Researcher: We have an 88-residue minibinder against a sigma-54-dependent Fis family transcriptional regulator from Gammaproteobacteria, possibly just one domain of it.

Target: MQNTTFSQHAQQVLTTARGEGNGPASDPSIARSWLRCLEDYHLDPARSQAPLVLEHGRLLETRERLRQVLHIADGEMNSLHQQLSGAGHAVLLTDAHGVILNCVTAPTERRIFERAGLWLGADWSEASEGTNGIGTCLVERQALTIHQNEHFRGRHTGLTCSASPVFDPHGELLAVLDVSSARADVSRQSQFHTMALVNLSAKMIESCYFLRHYQHQWLLRFHLQA

Starting design: SDNREEMLGILKAMLKLAQLVLMKARMASGSGSEASEDTKKELRKLIKELKELIEEVESGGDMSEDEIFDEAKELWKELQKLLERQYQ

Co-folded model of the target and the binder:
Amino acid sequence: MQNTTFSQHAQQVLTTARGEGNGPASDPSIARSWLRCLEDYHLDPARSQAPLVLEHGRLLETRERLRQVLHIADGEMNSLHQQLSGAGHAVLLTDAHGVILNCVTAPTERRIFERAGLWLGADWSEASEGTNGIGTCLVERQALTIHQNEHFRGRHTGLTCSASPVFDPHGELLAVLDVSSARADVSRQSQFHTMALVNLSAKMIESCYFLRHYQHQWLLRFHLQA
Amino acid sequence: SDNREEMLGILKAMLKLAQLVLMKARMASGSGSEASEDTKKELRKLIKELKELIEEVESGGDMSEDEIFDEAKELWKELQKLLERQYQ
């Protein structure tokens, strides 16, 4: 399925970087990300390979290390998926390096997202995949949407991804919560509602993590106060 | 004291979580089901109780630290129950 669309997109990215075009990157943060991809990461927007997948043993170790946030997020990820009517969406949680640790999809759509590279262990860091919802969210430390041709790599331009960071109580990145669609008919208008839900869910995970992660400490402390 | 200040932070975190749960329930729900509306009513009541306890702690009112702790534990149990209900 490699076609001229990937090549056309790659040329648009390169033309924009040379200052000759004004591509679809209307958000300054997207333009900055494209420049990082070309100048700092030295990525090729025409590269067609799927995202690299973390070795299975390493993936299991990472999931075990982050088991508390994964446990807290799992219920919310399923709830979020249902709130989006399920169909056409994948809900993803990554670690602070952009590696997917959990996915919620409709079972009948799993292959669609796997072909798009959105599966367990896939590395979606900006340094690996260029501008994308997960990786760029990590770098910008802010909630954002990357819609279709705003992606750096031509391979990813079929996707629309809305992502929000999940911070620990000390302000350090713990995870990224992402909702992705591979449907061609997704509009930017529909992503305002999606982004609002993703952002709310990410904030709920943060608050619940704080309360539950420190639950033993604050319960014990006040119990011992005579 | 340090205990009151720490408890205040915990109560404010509970309030933030309760408000987020209610907001998301309002955004996601197009249904007028009795069960869904009951949950939203319980969340609004919990939010009110959290705000009242926070004001009591901030004002240096008559509640002892033990009383504040006992009320906070009860409100936390109720919030967890309502959150789990949203996942069912």
């Amino acid at each position: 399925m490699q076609n001229t669309t990937f090549s056309q997109h790659a040329q648009q990215v390169l033309t924009t970087a040379r200052g000759e075009g004004n591509g679809p990157a209307s958000d300054p943060s997207i333009a900055r990300s494209w420049l990082r991809c070309l100048e700092d990461y030295h990525l090729d927007p025409a590269r067609s390979q799927a995202p690299l997948v973390l070795e299975h043993g390493r993936l299991l170790e990472t999931r075990e290390r982050l088991r508390q946030v994964l446990h807290i997020a799992d219920g919310e990820m399923n709830s979020l998926h249902q709130q989006l009517s399920g169909a056409g969406h994948a809900v993803l949680l990554t670690d602070a390096h952009g590696v997917i640790l959990n996915c919620v999809t409709a079972p009948t759509e799993r292959r669609i997202f796997e072909r798009a590279g959105l599966w367990l262990g896939a590395d979606w860091s900006e340094a690996s995949e260029g501008t994308n919802g997960i990786g760029t969210c990590l770098v910008e430390r802010q909630a954002l949407t990357i819609h279709q041709n705003e992606h750096f790599r031509g391979r990813h331009t079929g996707l629309t991804c809305s992502a929000s960071p999940v911070f620990d109580p000390h302000g350090e990145l713990l995870a990224v919560l992402d909702v992705s669609s591979a449907r061609a008919d997704v509009s930017r208008q529909s992503q305002f509602h999606t982004m609002a839900l993703v952002n709310l869910s990410a904030k709920m995970i943060e608050s619940c993590y704080f309360l539950r992660h420190y639950q033993h400490q604050w319960l014990l402390r006040f119990h011992l106060q005579a | 004291s340090d205990n009151r200040e720490e408890m205040l932070g915990i109560l404010k975190a509970m309030l933030k979580l309760a408000q987020l749960v209610l907001m998301k329930a309002r955004m996601a729900s197009g249904s007028g089901s009795e069960a869904s509306e009951d949950t939203k009513k319980e969340l609004r009541k919990l939010i009110k109780e959290l705000k009242e306890l926070i004001e009591e702690v901030e004002s240096g009112g008559d509640m002892s630290e033990d009383e504040i702790f006992d009320e906070a534990k009860e409100l936390w149990k109720e919030l967890q129950k309502l959150l789990e209900r949203q996942y069912q």

How does it sit?

Modeller: All the structures and binding outcomes here are computed, not measured. The binder lays its first and third helices across a helical face of the target. From the first, Ile10, Met14 and Leu17 cover a hydrophobic stretch including target Met204, Leu211 and Trp218, while Lys24 forms a salt bridge with target Glu76. From the third, Phe69 meets target Phe222, Trp76 meets target Leu211 and Trp218, and Tyr87 hydrogen-bonds to target Glu76. Each variant is compared with the reference, the best design so far.

Researcher: How is the favourability of binding affected by the binder substitutions Leu17 to Ile, Met23 to Gln and Glu65 to Asn?

Modeller: It is predicted to fall sharply. Ile17 still touches target Met204, Ser207, Cys208 and Leu211, Gln23 still touches target Leu200, and position 65 stays off the interface. Contacts slip elsewhere, including binder Met14 against target Trp218. Beta-branched isoleucine may fit the helix less well, but the substitutions can't be separated.

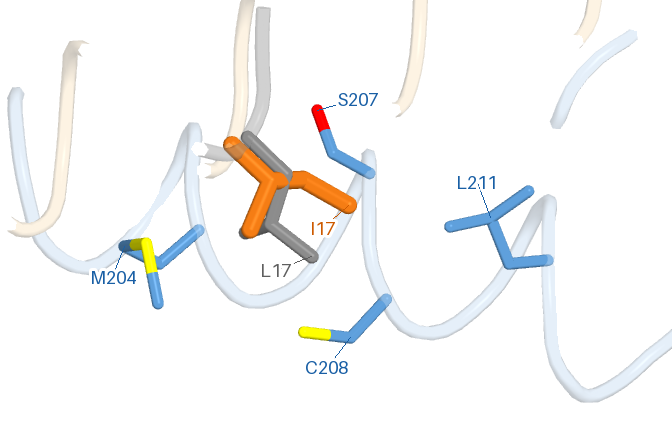
Leu17 to Ile, with the old side chain gray, the new one orange, and target Met204, Ser207, Cys208 and Leu211 blue. These views use one predicted model apiece and draw its polar contacts as dashes; the text follows the consensus of the predictions, so the two can differ.

Researcher: Would Asn3 to Lys, Leu17 to Glu and Tyr87 to Gln make it bind any differently?

Modeller: Yes, far more weakly by prediction, with no reliable placement on the target. The substitutions disturb hydrogen bonds to target Gln225 and Glu76 and put a charge at hydrophobic position 17. Burying that charge is a plausible cause, though not an isolated one.

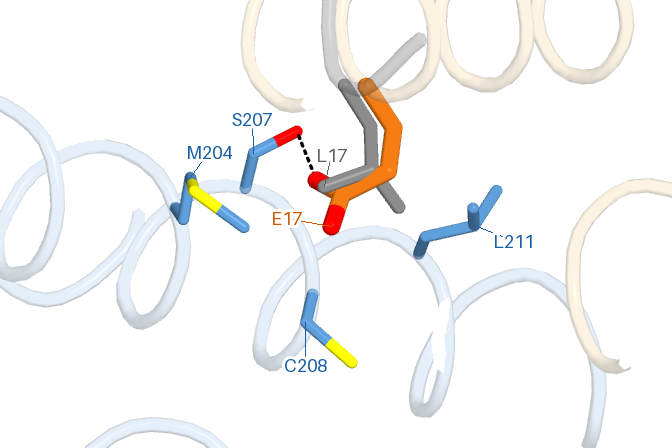
Leu17 to Glu, with target Met204, Ser207, Cys208 and Leu211.

Researcher: So if I introduce Met23 to Leu, does binding go down?

Modeller: No, predicted binding holds steady. Leucine rests against target Leu200 as methionine does, so either hydrophobic side chain seems adequate. The reference keeps methionine.

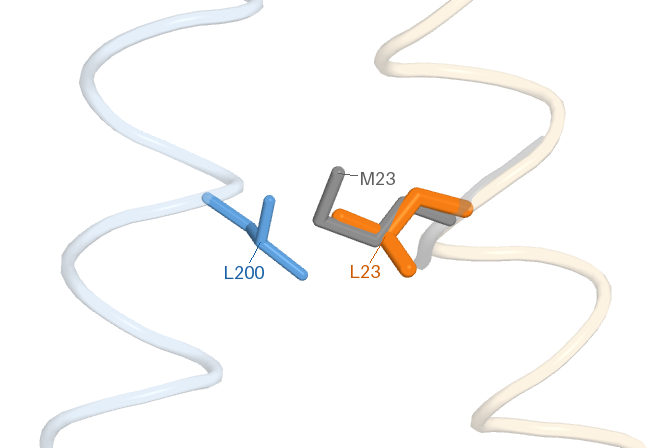
Met23 to Leu, with target Leu200.

Researcher: Would a variant with Met7 to Leu, Leu20 to Phe and Leu83 to Phe beat the reference?

Modeller: Probably not; it is predicted to fall far short. Binder Leu7 adds target Trp218, and binder Phe83 settles against target Met204. Phe20 leaves target Lys203 and reaches Glu76, Leu200 and Ser201, while binder Leu17 loses target Ser207 and Cys208. The extra bulk may prise the central contacts apart.

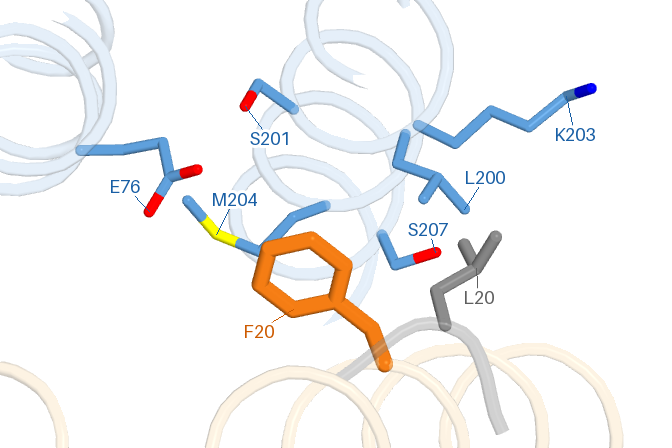
Leu20 to Phe, with target Glu76, Leu200, Ser201, Lys203, Met204 and Ser207.

Researcher: What do Lys24 to Leu, Ala28 to Leu and Phe69 to Tyr do to binding?

Modeller: Predicted binding drops steeply, and the binder's position becomes uncertain. Leucine cannot replace Lys24's salt bridge to target Glu76 or its hydrogen bonds to target Gln83 and Ser201. Added bulk at 28, or a hydroxyl at 69 near target Leu219 and Phe222, could also contribute.

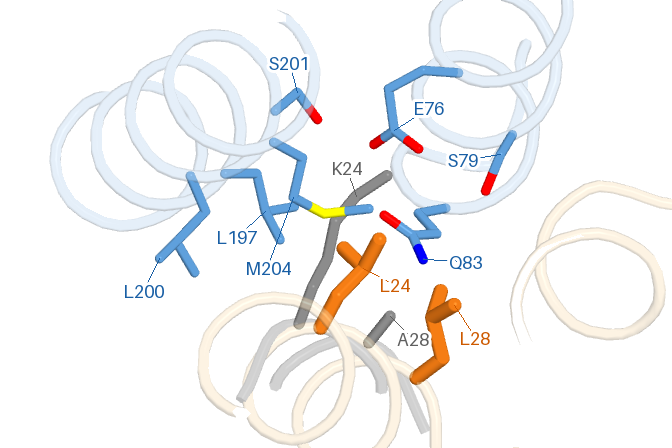
Lys24 to Leu and Ala28 to Leu, laid onto the earlier design's pose, with target Glu76, Gln83, Ser201 and Met204.

Researcher: Would Met7 to Gln leave it binding any differently?

Modeller: No, the prediction is essentially the same. Glutamine still lies against target Phe222, with only small shifts elsewhere, so this contact apparently tolerates a polar side chain of similar length. The reference stays.

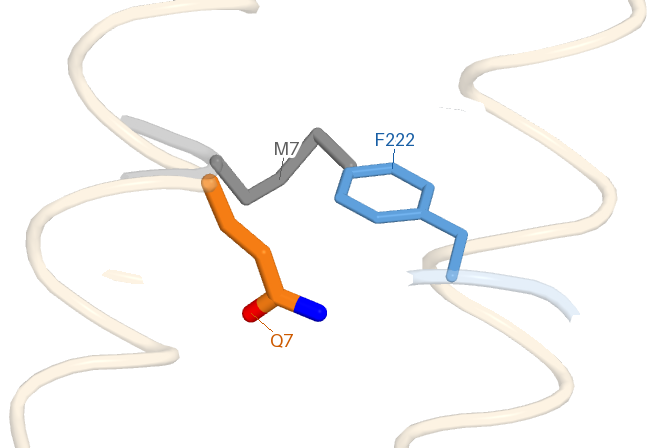
Met7 to Gln, with target Phe222.

Researcher: If I introduce Lys24 to Phe alone, does binding go down?

Modeller: Yes, it plunges in the prediction, and no dependable binding arrangement emerges. Lysine lays its carbon chain against target Met204 and offers its charged tip to target Glu76, Gln83 and Ser201. A rigid, nonpolar ring probably leaves those polar groups unsatisfied.

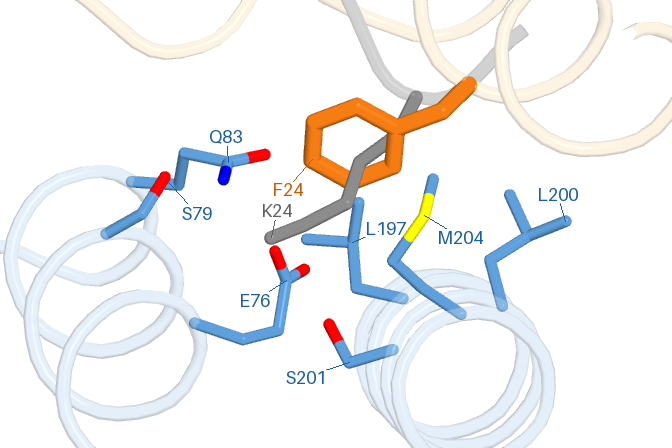
Lys24 to Phe, with target Glu76, Gln83, Ser201 and Met204.

Researcher: If it were built, would a variant with Asn3 to Met, Glu6 to Lys and Trp76 to Leu beat the reference?

Modeller: Probably not; it is expected to be much weaker. The binder docks differently, with Met3 at target Gln189, Lys6 at His193 and Leu76 at Leu200. Reversing the charge that pairs with target Arg221 and removing the large ring against target Leu211 and Trp218 could each dislodge it.

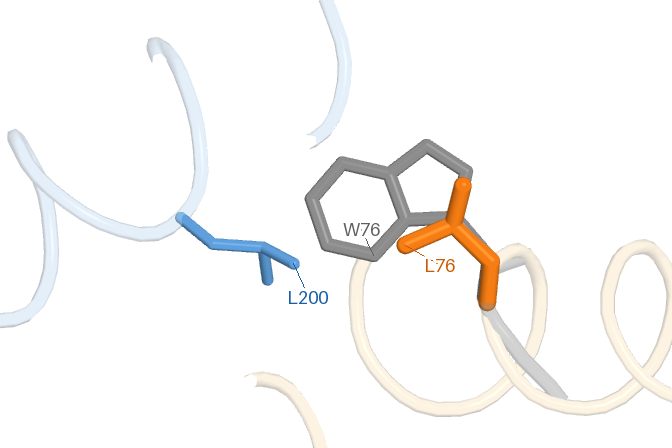
Trp76 to Leu, with the old binder laid onto the new pose and target Leu200 drawn.

Researcher: How does Tyr87 to Arg affect binding?

Modeller: It goes down a long way in the prediction. Arginine still touches target Gly75, Glu76 and Ser79, and even forms a salt bridge with Glu76. But binder Glu84 loses its salt bridge to target Arg212, and binder Asn3 its hydrogen bond to target Gln225. Tyrosine's flat ring may seat the helix better than a flexible charged chain.

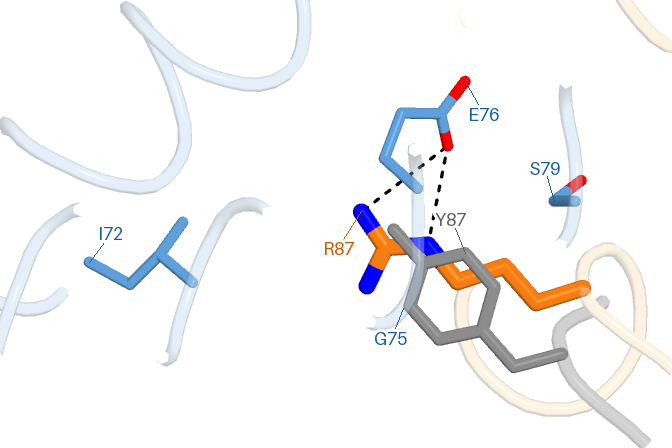
Tyr87 to Arg, with target Ile72, Gly75, Glu76 and Ser79.

Researcher: Would Leu83 to Ile make any difference?

Modeller: Essentially none is predicted. Binder Leu83 only grazes target Met204, Cys208 and Arg212, and isoleucine makes no lasting contact, so there seems little to lose. The reference keeps leucine.

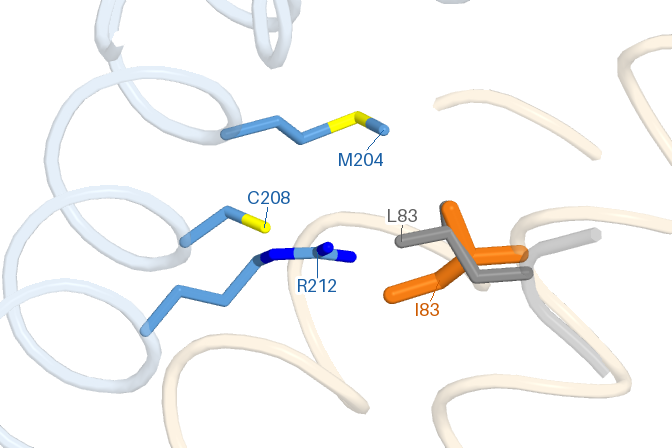
Leu83 to Ile, with target Met204, Cys208 and Arg212.

Researcher: So if I introduce Gln80 to Phe, does binding go down?

Modeller: No, predicted binding goes up. Glutamine only brushes target Arg212 and Gln215, whereas phenylalanine sits against target Cys208, Leu211 and Arg212. The ring probably covers underused hydrophobic surface, outweighing a few lost contacts, such as binder Trp76 with target Arg212. This variant becomes the reference.

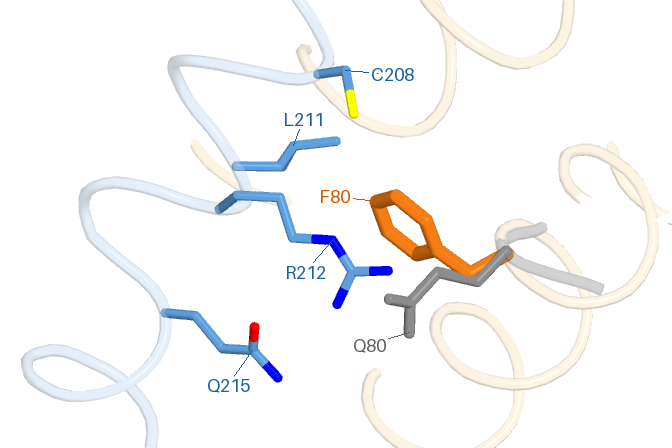
Gln80 to Phe, with target Cys208, Leu211, Arg212 and Gln215.

Researcher: Would adding Ile10 to Phe beat that reference?

Modeller: Probably not; the prediction puts it far behind. The ring keeps target Trp218 and adds Leu211, Tyr214 and Gln215, but binder Trp76 loses target Trp218 and binder Phe69 loses target Leu219. It seems to gain contacts by displacing neighbours from an already filled space.

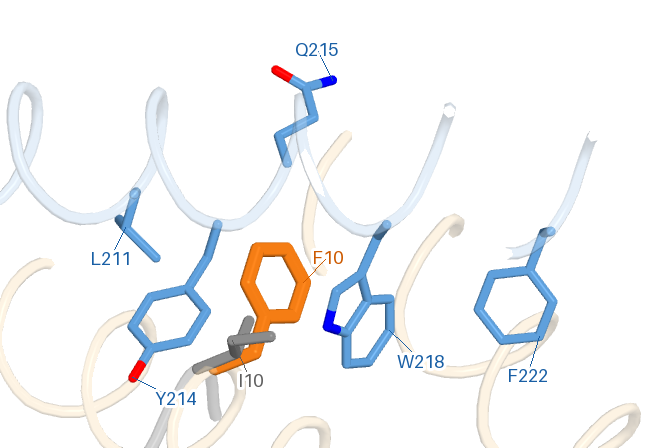
Ile10 to Phe, with target Leu211, Tyr214, Gln215, Trp218 and Phe222.

Researcher: How is binding affected by Leu20 to Glu?

Modeller: It is predicted to be about unchanged. Glutamate keeps target Lys203 and Met204, adds Leu200 and hydrogen-bonds to Ser207. Losses elsewhere, including binder Met27 against target Leu200, may cancel the gain. The position accepts a polar group, but the reference stays.

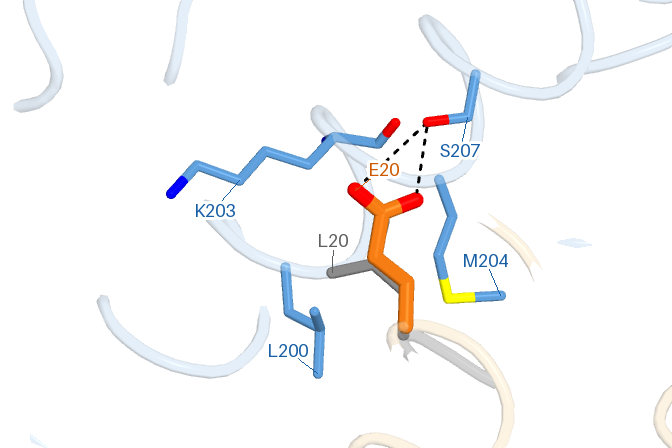
Leu20 to Glu, with target Leu200, Lys203, Met204 and Ser207.

Researcher: Would Glu6 to Ser, Leu17 to Gly and Asp66 to Phe change binding?

Modeller: Yes, it is predicted to be much weaker, with no trustworthy docking. Serine gives up the salt bridge to target Arg221, while glycine removes Leu17's side chain and tends to loosen helices. Binder Asp66 only skims target Ala226. The individual effects are unresolved.

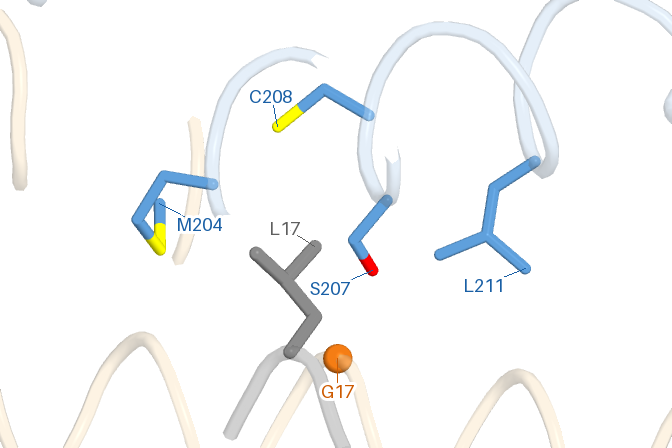
Leu17 to Gly, with target Met204, Ser207, Cys208 and Leu211.

Researcher: If I introduce Leu17 to Glu, Lys24 to Asn and Ala28 to Val, does binding go down?

Modeller: Yes, predicted binding drops heavily, and the binder cannot be placed with confidence. Glutamate puts a charge against hydrophobic surface, short, neutral asparagine cannot form the salt bridge to target Glu76, and valine adds bulk beside target Gln83. Any of these might contribute.

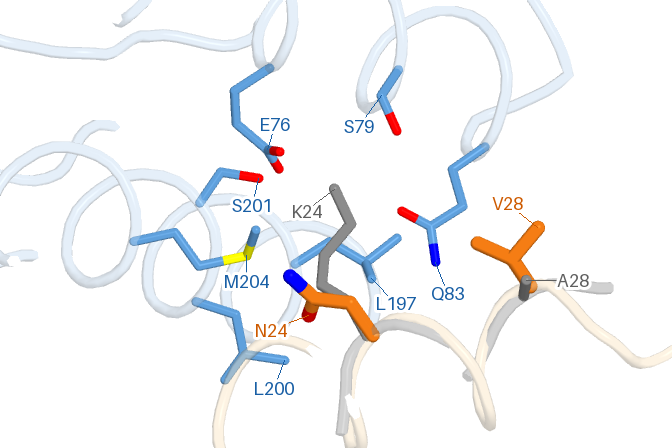
Lys24 to Asn and Ala28 to Val, laid onto the earlier design's pose, with target Glu76, Gln83, Ser201 and Met204.

Researcher: Would a Leu79 to Phe variant beat the reference?

Modeller: Probably not; it is expected to fall well short. Binder Leu79 is only just in reach of target Leu211, and phenylalanine finds no stable contact. Meanwhile binder Phe80 loses target Cys208 and Leu211, suggesting that the extra bulk shifts its neighbour off that patch.

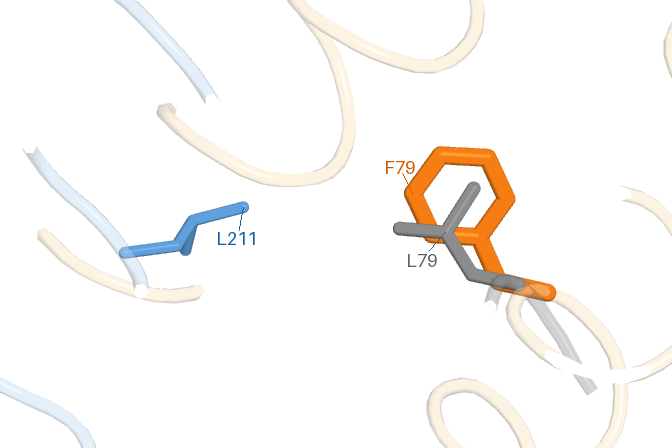
Leu79 to Phe, with target Leu211.

Researcher: What does Met27 to Lys do to binding?

Modeller: The prediction hardly moves. Lysine loses target Ala196 but keeps Leu197 and Leu200, its carbon chain presumably standing in for methionine. Binder Lys24 also loses its hydrogen bond to target Ser201. The reference is unchanged.

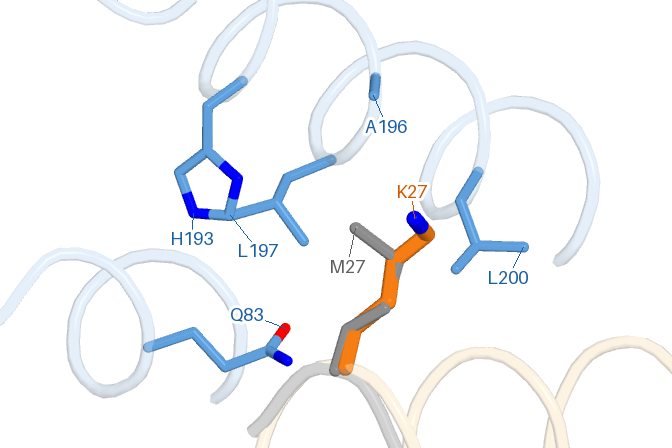
Met27 to Lys, with target Ala196, Leu197 and Leu200.

Researcher: Would Asp2 to Asn, Leu20 to Gln and Met23 to Thr leave it binding any differently?

Modeller: Yes, more strongly, by prediction, so all three carry forward. Gln20 keeps target Lys203 and Met204, adds Leu200 and hydrogen-bonds to Ser207. Thr23 retains target Leu200, position 2 remains marginal beside target Arg221, and binder Lys24 loses side-chain hydrogen bonds to target Gln83 and Ser201. Glutamate at 20 makes the same new contacts without a gain, so these alone don't explain the result, and no single substitution gets the credit.

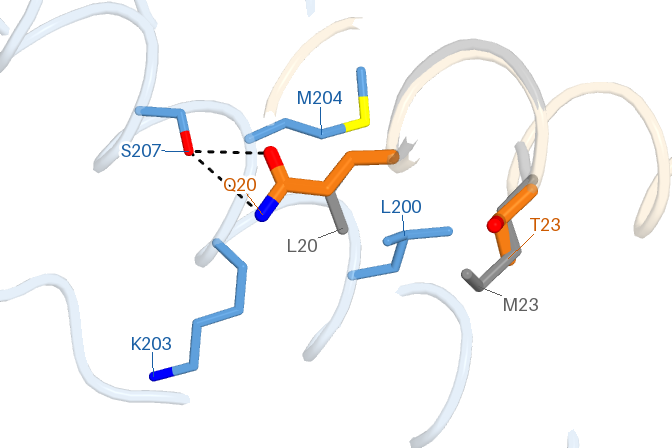
Leu20 to Gln and Met23 to Thr, with target Leu200, Lys203, Met204 and Ser207.

Researcher: Which design is best overall?

Modeller: That one, carrying Asp2 to Asn, Leu20 to Gln, Met23 to Thr and Gln80 to Phe. It is predicted to bind far better than the start, with a confidently modelled interface.

Final design: SNNREEMLGILKAMLKLAQQVLTKARMASGSGSEASEDTKKELRKLIKELKELIEEVESGGDMSEDEIFDEAKELWKELFKLLERQYQ

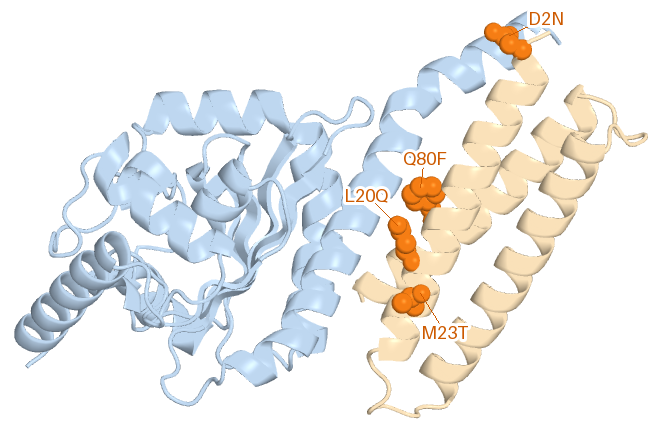
The final complex, with the target pale blue, the binder pale orange and side chains that differ from the start as orange spheres.

Researcher: What does this target want from a binder?

Modeller: The predictions favor snug hydrophobic cover from target Met204 to Phe222, supplied by binder Ile10, Leu17, Phe69, Trp76 and Phe80. Single substitutions support a compact side chain at 10 and an aromatic ring at 80; the case for Leu17, Phe69 and Trp76 rests on contacts and combined variants. Around target Glu76, they favor binder Lys24, long and positively charged, and Tyr87, a ring with a hydrogen-bonding tip. Binder Glu6 also keeps its salt bridge to target Arg221.

Binder positions 7, 20, 23 and 27 can take suitable polar side chains. The predictions disfavor phenylalanine at 10, 24 or 79, arginine at 87 and, less certainly, charge or glycine at 17. Above all, avoid bulk that wins new contacts by pushing established ones off the target.